Client: The target is acyl carrier protein, possibly one domain of it.
Its sequence: MSDTADRVKKIVVEHLGVEADKVTEEASFIDDLGADSLDIVELVMAFEEEFGVEIPDDAAEKISTVSDAIKYIDENKG
The starting nanobody: QVQLVESGGGLVQAGGSLRLSCAASGSDSSFRPVGWYRQAPGKQRELVAAINGGGRTWYADSVKGRFTLSRDNAKNTVYLQMNSLKPEDTAVYYCNVRADGPYWGQGTQVTVSS

Backbone model:
Amino acid sequence: MSDTADRVKKIVVEHLGVEADKVTEEASFIDDLGADSLDIVELVMAFEEEFGVEIPDDAAEKISTVSDAIKYIDENKG
Amino acid sequence: QVQLVESGGGLVQAGGSLRLSCAASGSDSSFRPVGWYRQAPGKQRELVAAINGGGRTWYADSVKGRFTLSRDNAKNTVYLQMNSLKPEDTAVYYCNVRADGPYWGQGTQVTVSS
Repeated sequence: MSDTADRVKKIVVEHLGVEADKVTEEASFIDDLGADSLDIVELVMAFEEEFGVEIPDDAAEKISTVSDAIKYIDENKG
Repeated sequence: QVQLVESGGGLVQAGGSLRLSCAASGSDSSFRPVGWYRQAPGKQRELVAAINGGGRTWYADSVKGRFTLSRDNAKNTVYLQMNSLKPEDTAVYYCNVRADGPYWGQGTQVTVSS
């Protein structure tokens, strides 16, 4: 598991209060992990702060799963 | 346990302003992210503004530049200033706090007449 993946998983566990076993790369934030709209906005803000990236709203709309977040972050961190 | 009370809704003419308040009480409510949602008749509830514990704000495109969210952590209260109101802003407005689970207020009606 990559360093980005480990750090994303930790943030998701902390912010959603879900068990780490449920935070798989294919897990959907909304459908599988129970995130609502406020949770998504908060997660995006947390990812931006942790990794020093910008995630504009149109990019955030395409991030549905844990793997989507990892991919975006890896492609956009400096 | 968290309790939320919204207030400040009402009837206003287009172009007018309203200020909504969300007063939170309970042991795990301070410095938590707060969201304002709205639900118009026949539509799904949508998030329009959010503020995190550090004071960073987010706004939906439909309200950006017109709505301003602020918080007073000493009073455990979040304020939504709504300016340049449009008939499309007519909805029941709800505040939401995530603590050990999501907590919702009862909602406050905002009606913008043309």
Which changes improve it?

Consultant: Every structure and every ranking here is computed, and nothing has been measured in a laboratory. Residues are counted straight along each chain, not by an antibody numbering scheme.

Client: Round 1 joins four substitutions, A50→T/R56→H/Y59→R/R98→M. What do the old residues do?

Consultant: In the second CDR loop (CDR2), R56 lies against the target's M45 and forms a salt bridge with its E48. A50 grazes L38 and V41, and Y59 grazes D57. In CDR3, R98 forms salt bridges with D36 and D39. The combination is strongly disfavored by the calculation, so the starting design remains the reference. The model gives no reliable placement for the variant, so no new contacts can be read. Methionine has no charge to offer D36 and D39, which probably hurts, but four changes together hide each one's share.

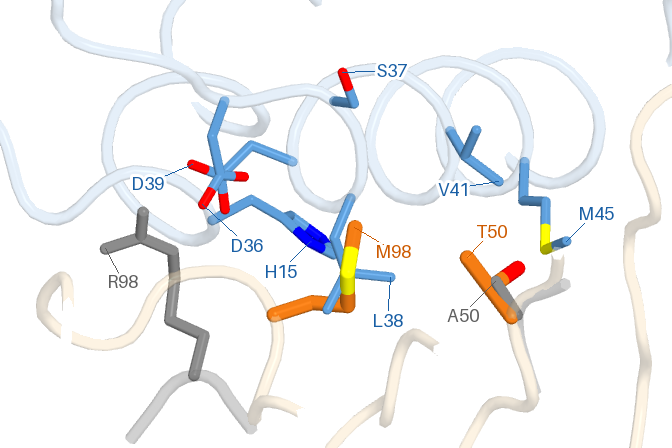
Close-up of R98→M and A50→T, with the old side chains gray, the new ones orange and target residues, including D36, L38, D39 and V41, blue; the variant is laid onto the earlier design's pose. The close-ups each come from a single predicted structure, whose polar contacts are dashed; the text follows the consensus of the predictions, so the two can differ.

Client: Round 2 is N52→D/G53→S, also in CDR2. What is there beforehand?

Consultant: N52 lies against M45, while G53 has no lasting contact with the target. The pair ranks worse than the reference, which stays. Again the prediction settles on no dependable pose. Aspartate brings a negative charge to a region where the target already shows E48, so repulsion is a plausible cause, though G53→S is not separated from it.

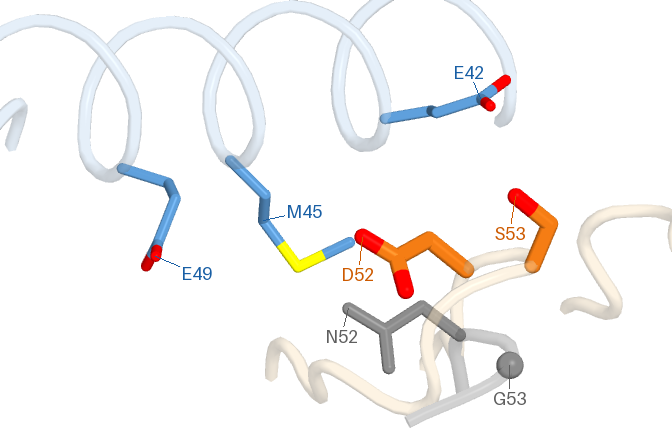
Close-up of N52→D and G53→S near the target's E42, M45 and E49.

Client: Round 3 is G35→R/T57→I. Does either old residue matter much to the interface?

Consultant: Both touch the target only lightly: G35, at the end of CDR1, brushes L38, and T57 in CDR2 brushes M45. Even so, the result is a large predicted loss, and the reference is unchanged. No trustworthy pose emerges. Arginine is far bulkier than glycine and may not fit beside L38, but T57→I changes at the same time.

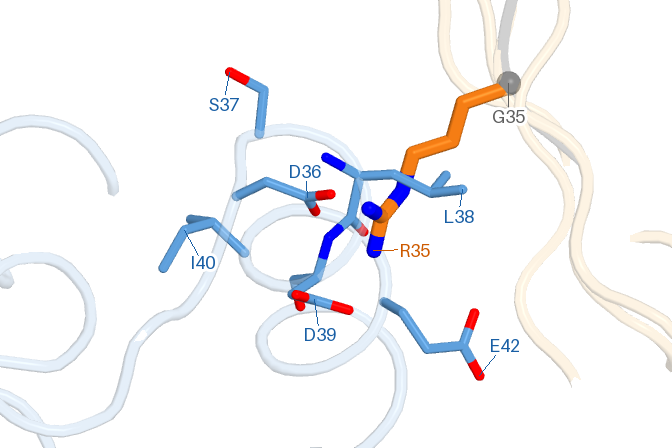
Close-up of G35→R near the target's S37, L38 and D39, with the variant laid onto the earlier design's pose.

Client: Round 4 uses a smaller residue at 35: G35→S/A50→P/W58→F/Y59→H. What does W58 do before the change?

Consultant: W58, in CDR2, covers V41 and hydrogen-bonds to D57. G35 and A50 have slight contacts around L38, with A50 also reaching V41, and Y59 just meets D57. The set ranks far worse, and the reference holds. The variant has no pose worth interpreting. Proline restricts the backbone, so A50→P could disturb the loop, but that is only one candidate among four.

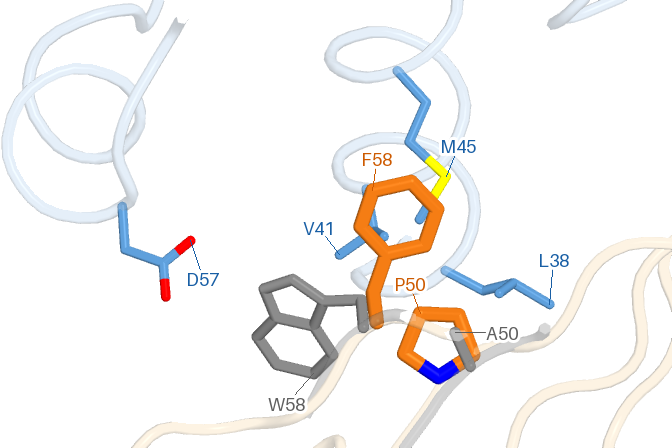
Close-up of W58→F and A50→P near the target's L38, V41, M45 and D57, with the variant laid onto the earlier design's pose.

Client: In round 5, G35→E comes with N96→T in CDR3. What do those positions touch?

Consultant: G35 has its light contact with L38, and N96 makes similarly light ones with D36 and L38. The modelled interface deteriorates badly, so the reference is kept. No placement is predicted with confidence. A glutamate here adds negative charge close to a stretch of the target that holds D36 and D39, a likely handicap, although the part played by N96→T is unknown.

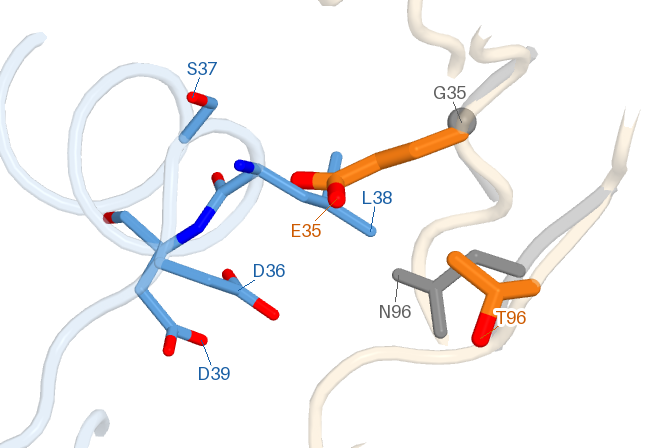
Close-up of G35→E and N96→T near the target's D36, S37, L38 and D39, with the variant laid onto the earlier design's pose.

Client: Round 6 is a smaller set, G53→S/W58→F. How does it do?

Consultant: G53 makes no steady contact, and W58 supplies the packing on V41 and the hydrogen bond to D57. The calculation strongly disfavors the pair, and the reference does not move. With the pose unresolved, the contacts cannot explain the loss or say which substitution causes it.

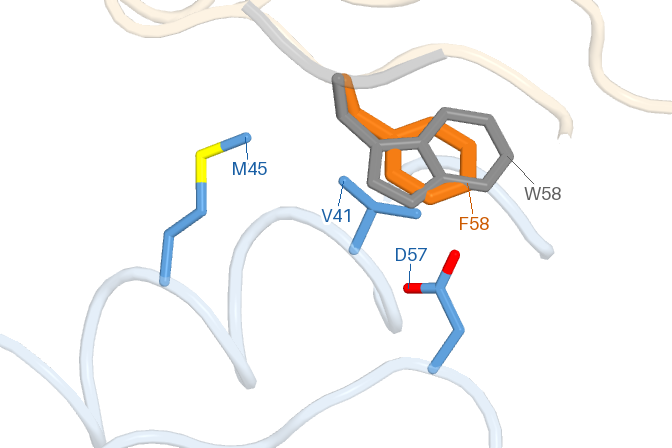
Close-up of W58→F near the target's V41, M45 and D57, with the variant laid onto the earlier design's pose.

Client: Round 7 is a single substitution, R98→K, one positive residue for another. What happens?

Consultant: R98 forms salt bridges with D36 and D39 and rests against D39. The swap brings a large predicted gain, and the design with K98 becomes the reference. K98 keeps both salt bridges but now packs on L38 instead of D39. Retaining the charge while meeting a greasy neighbor may help, though so small a change in contacts does not account for the size of the gain.

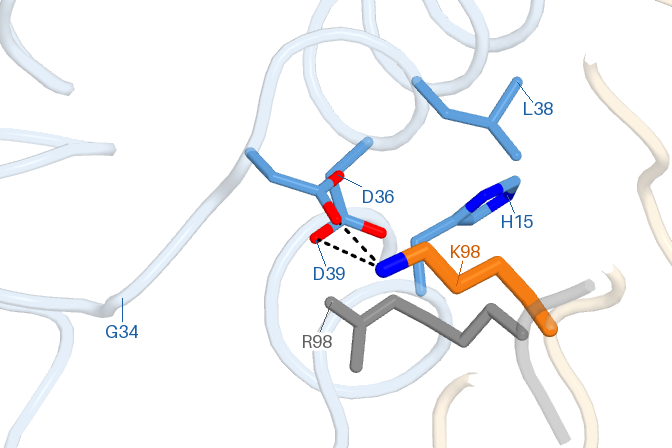
Close-up of R98→K near the target's D36, L38 and D39.

Client: Round 8 adds aromatic residues: P33→H/R56→W/W58→Y/N96→Y. What is at stake?

Consultant: In CDR1, P33 rests on E42. R56 now has a larger role, with salt bridges to E48 and E49, packing on M45 and E48, and a hydrogen bond to the backbone of M45. W58 still serves V41 and D57, and N96 skims D36 and L38. The group ranks far worse, so the reference stands. The model offers no reliable pose. Tryptophan at 56 cannot replace arginine's charge beside two glutamates, a probable part of the loss, but the other three are not ruled out.

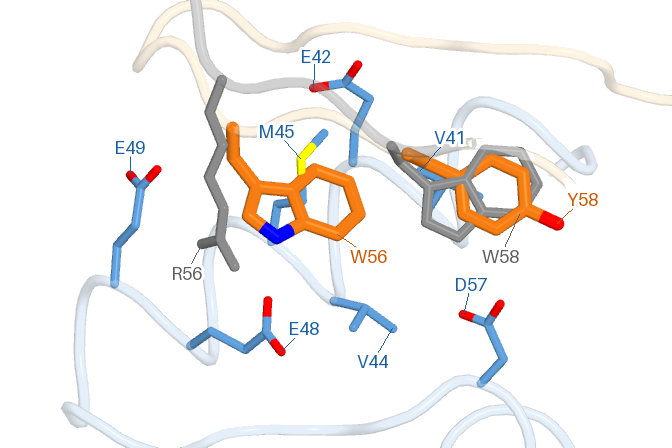
Close-up of R56→W and W58→Y near the target's M45, E48, E49 and D57, with the variant laid onto the earlier design's pose.

Client: Round 9 is P33→F alone. Does a larger side chain do more than the proline on E42?

Consultant: It touches more but ranks worse, and the reference is retained. F33 packs on L38, V41, E42 and M45. Elsewhere, the framework residue Y37 no longer packs on S37, and R56 loses its salt bridge with E49. The bulky ring may gain its own contacts at its neighbors' expense.

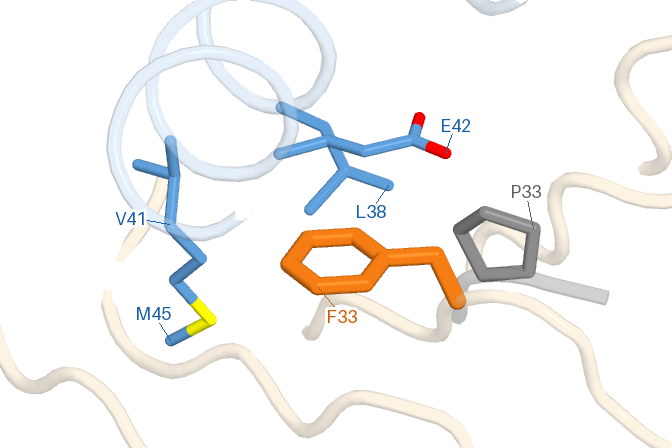
Close-up of P33→F near the target's L38, V41, E42 and M45.

Client: Round 10 is P33→I/V34→A/W58→F/N96→S. What are the starting contacts?

Consultant: P33 sits on E42, and V34 beside it lightly touches L38 and E42. W58 covers V41 and bonds to D57, while N96 grazes D36 and L38. The set is favored by the calculation, and it becomes the reference. I33 reaches L38, V41 and E42, and F58 covers V41, D57 and E61. A34 and S96 keep only a slight touch on L38. The unchanged R32 now packs on E42 and forms a salt bridge with it. R56 gives up E49 but hydrogen-bonds to the backbone of I55, and the binder's D61 is no longer unfavorably close to the target's D57. Wider greasy contact from I33 and F58 may contribute, but no single substitution earns the credit. W58→F also appears in two losing sets, so its companions matter.

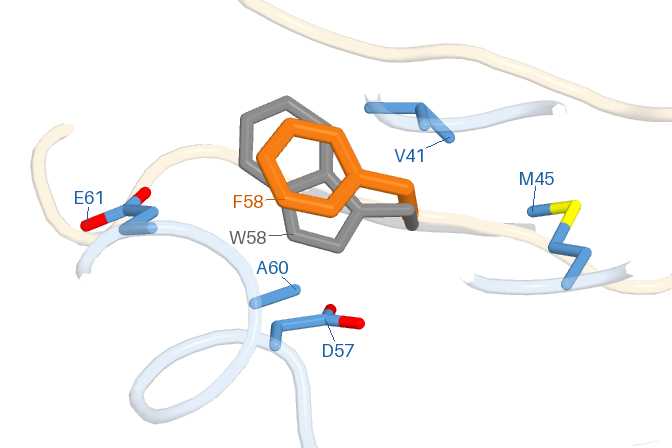
Close-up of W58→F near the target's V41, D57 and E61, with the old binder laid onto the new pose.

Client: Round 11 tests position 35 by itself, with G35→D. Is the glycine still only brushing L38?

Consultant: Yes, and replacing it is still costly: the variant ranks far worse, with no dependable pose, and the reference is unchanged. This time the loss belongs to one substitution. Aspartate adds both a side chain and a negative charge near an acidic stretch, and either could be responsible.

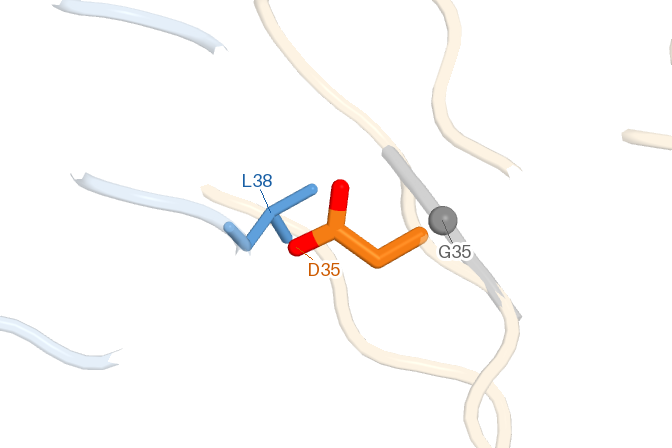
Close-up of G35→D near the target's L38, with the variant laid onto the earlier design's pose.

Client: Round 12 is G35→Y, which carries no charge. What changes at L38?

Consultant: Glycine's light touch on L38 is all there is to replace, yet the predicted loss is again large. The reference remains, and the tyrosine's placement is unresolved. Since an uncharged residue also fails here, lack of room is the simpler inference.

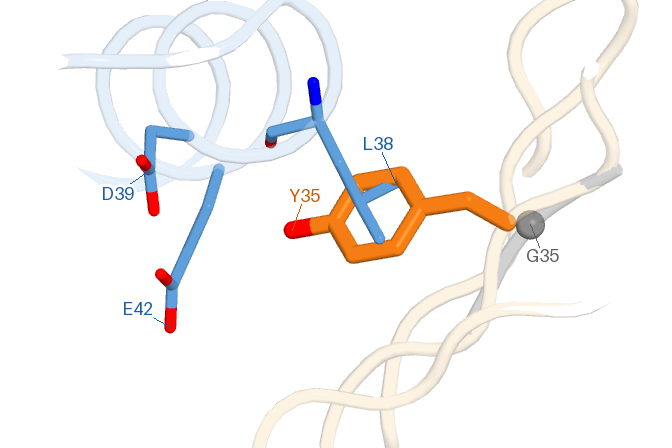
Close-up of G35→Y near the target's L38, D39 and E42, with the variant laid onto the earlier design's pose.

Client: Round 13 is R56→Y. What does the arginine do in the current reference?

Consultant: It packs on M45, forms salt bridges with E48 and D57, and hydrogen-bonds to the backbone of I55. Its replacement is strongly disfavored, and the reference stays. Y56 merely grazes M45 and E49. F58 loses its packing on E61, the backbone of Y59 loses a hydrogen bond to D57, and the binder's D61 again sits near D57, like charge facing like. An uncharged tyrosine cannot form arginine's salt bridges, the likeliest reason for the loss.

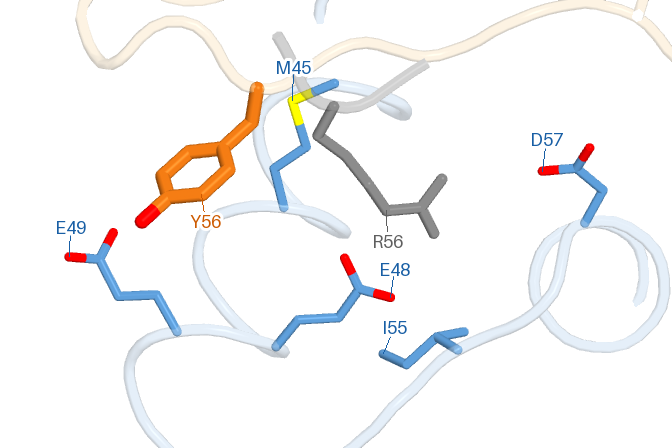
Close-up of R56→Y near the target's M45, E48, I55 and D57.

Client: Round 14 trims two neighbors, F58→L/Y59→V. What do they hold?

Consultant: F58 covers V41, D57 and E61, and the backbone of Y59 hydrogen-bonds to D57. The pair ranks far worse, leaving the reference as it is. L58 still packs on V41 and D57 but not E61, and V59 only skims D57. R56 also loses its salt bridge with D57 and its bond to I55, while the binder's D61 returns to D57's vicinity. Smaller, non-aromatic side chains probably cover this patch less well, though the two effects are not separated.

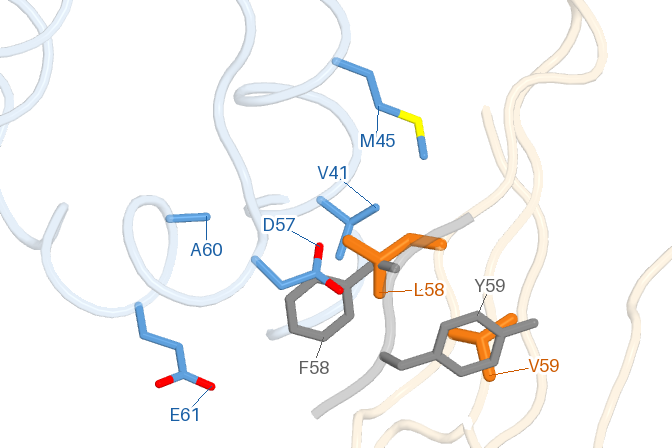
Close-up of F58→L and Y59→V near the target's V41, D57 and E61.

Client: Round 15 is F31→W/T57→I. Do these residues reach the target?

Consultant: F31, in CDR1, has no lasting contact, and T57 only grazes M45 and D57. The modelled interface improves, and this pair is carried forward as the new reference. The listed contacts are the same afterwards: W31 still has none, and I57 still grazes M45 and D57. They do not explain the gain, nor do they show which substitution supplies it.

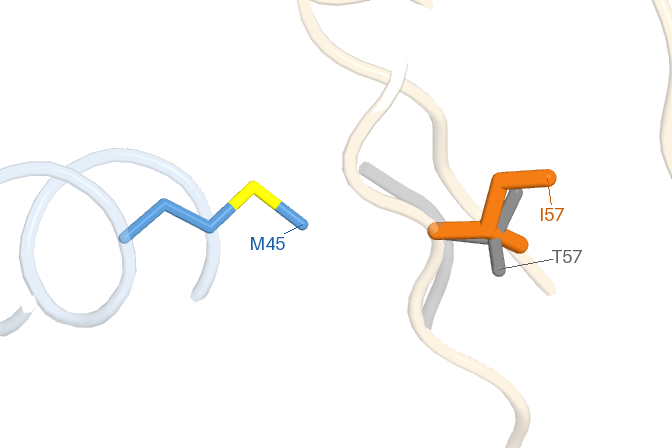
Close-up of T57→I near the target's M45.

Client: Round 16 is R32→V/A50→I/I57→V/V97→W. What does the reference have at those sites?

Consultant: R32 packs on E42 and forms a salt bridge with it. The others are light touches: A50 on L38, V41 and M45, I57 on M45 and D57, and V97 in CDR3 on L38. The set carries a large predicted loss, the reference survives, and no pose is reliable. Valine at 32 cannot pair with E42's charge, a reasonable suspect that the other three substitutions leave unproven.

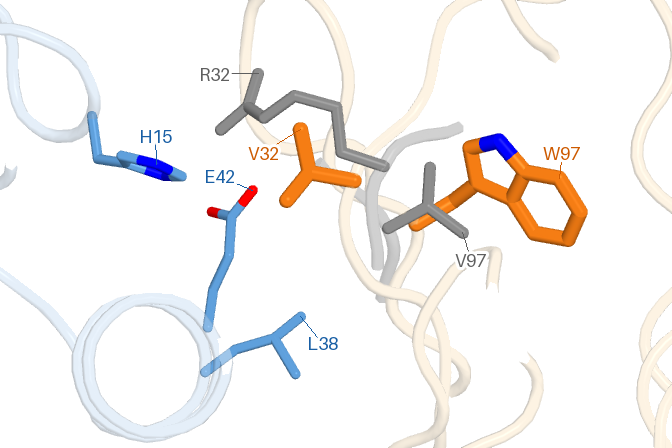
Close-up of R32→V and V97→W near the target's H15, L38 and E42, with the variant laid onto the earlier design's pose.

Client: Round 17 moves the arginine along the loop, R56→K/F58→R. Can position 58 take over its job?

Consultant: In the reference, R56 serves M45, E48, I55 and D57, while F58 covers V41, D57 and E61. The exchange ranks far worse, and the reference stays put. R58 does take over the salt bridges with E48 and D57 and the bond to the backbone of I55, and it packs on V44 and M45. K56 barely meets M45 and E49. The whole pose shifts: R32 gains a salt bridge with D39 and a bond to the backbone of H15, but framework residue L47 loses S37 and L38, and Y59's backbone bond to D57 disappears. Losing the aromatic cover at 58 may outweigh the relocated charge.

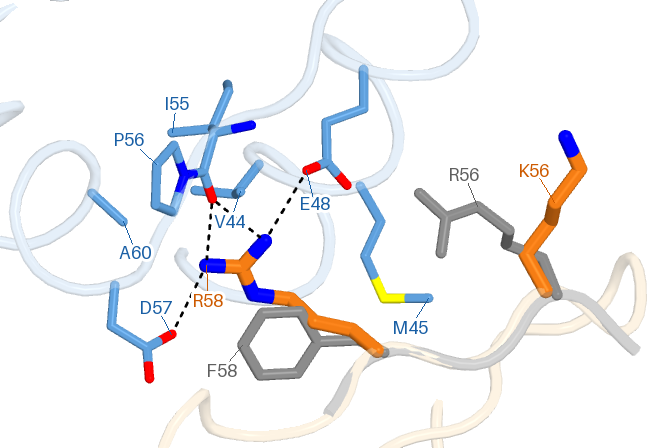
Close-up of F58→R and R56→K near the target's M45, E48, I55 and D57, with the old binder laid onto the new pose.

Client: Round 18 is G35→H/I57→K/F58→Y/Y59→N. What do these replace?

Consultant: They replace G35's touch on L38, I57's on M45 and D57, F58's cover over V41, D57 and E61, and Y59's backbone bond to D57. The set is strongly disfavored, with no confident placement, so the reference stands. Histidine at 35 puts bulk where D and Y each fail alone, a likely contributor, but the set does not isolate it.

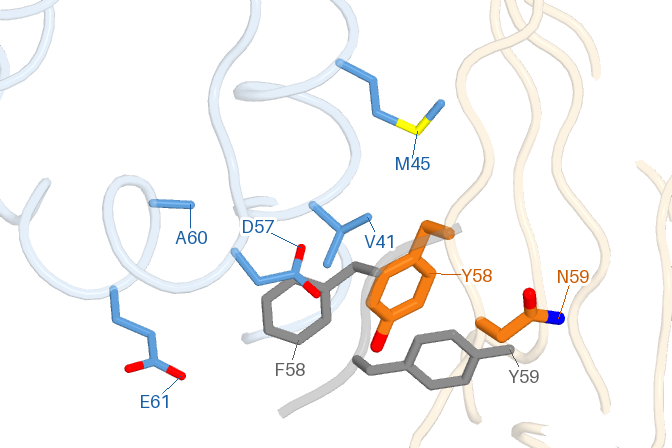
Close-up of F58→Y and Y59→N near the target's V41, D57 and E61.

Client: Which design is best overall, then?

Consultant: The reference from round 15, which ranks far better than the starting nanobody. It carries F31→W, P33→I, V34→A, T57→I, W58→F, N96→S and R98→K.
Its sequence: QVQLVESGGGLVQAGGSLRLSCAASGSDSSWRIAGWYRQAPGKQRELVAAINGGGRIFYADSVKGRFTLSRDNAKNTVYLQMNSLKPEDTAVYYCSVKADGPYWGQGTQVTVSS

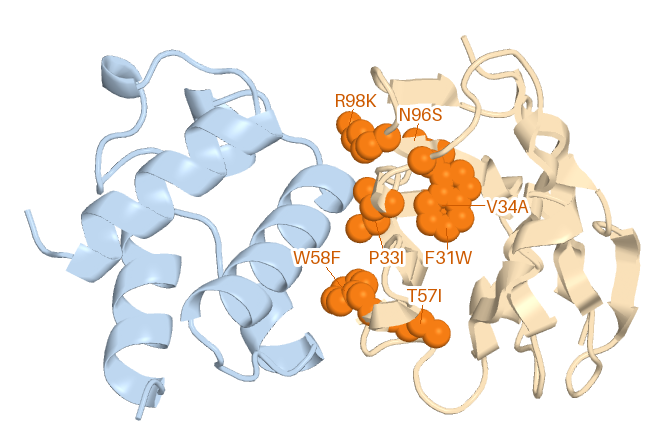
The whole complex, with the target pale blue, the binder pale orange and the side chains that differ from the start shown as orange spheres.

Client: What does this target want from a binder?

Consultant: The predictions favor positive charge facing its acidic residues, with greasy side chains between. At 98, lysine beats arginine in a direct comparison, pairing with D36 and D39. At 56, arginine is favored for E48 and D57: tyrosine fails alone, and histidine, tryptophan and lysine fail in sets. Arginine at 32 pairs with E42, though its only replacement is tested in company.

For the greasy patch around L38, V41 and M45, isoleucine at 33 and phenylalanine at 58 belong to a favored set, while phenylalanine at 33 alone ranks worse. Y37 and L47 also support this patch, but neither is ever varied. Tyrosine at 59 is worth keeping for its backbone bond to D57, with the caution that its replacements always come with other changes.

Position 35 should stay glycine: aspartate and tyrosine each fail alone, and every other replacement sits in a losing set. Extra negative charge facing this acidic surface is best avoided, as is trading away a salt bridge for more contact area.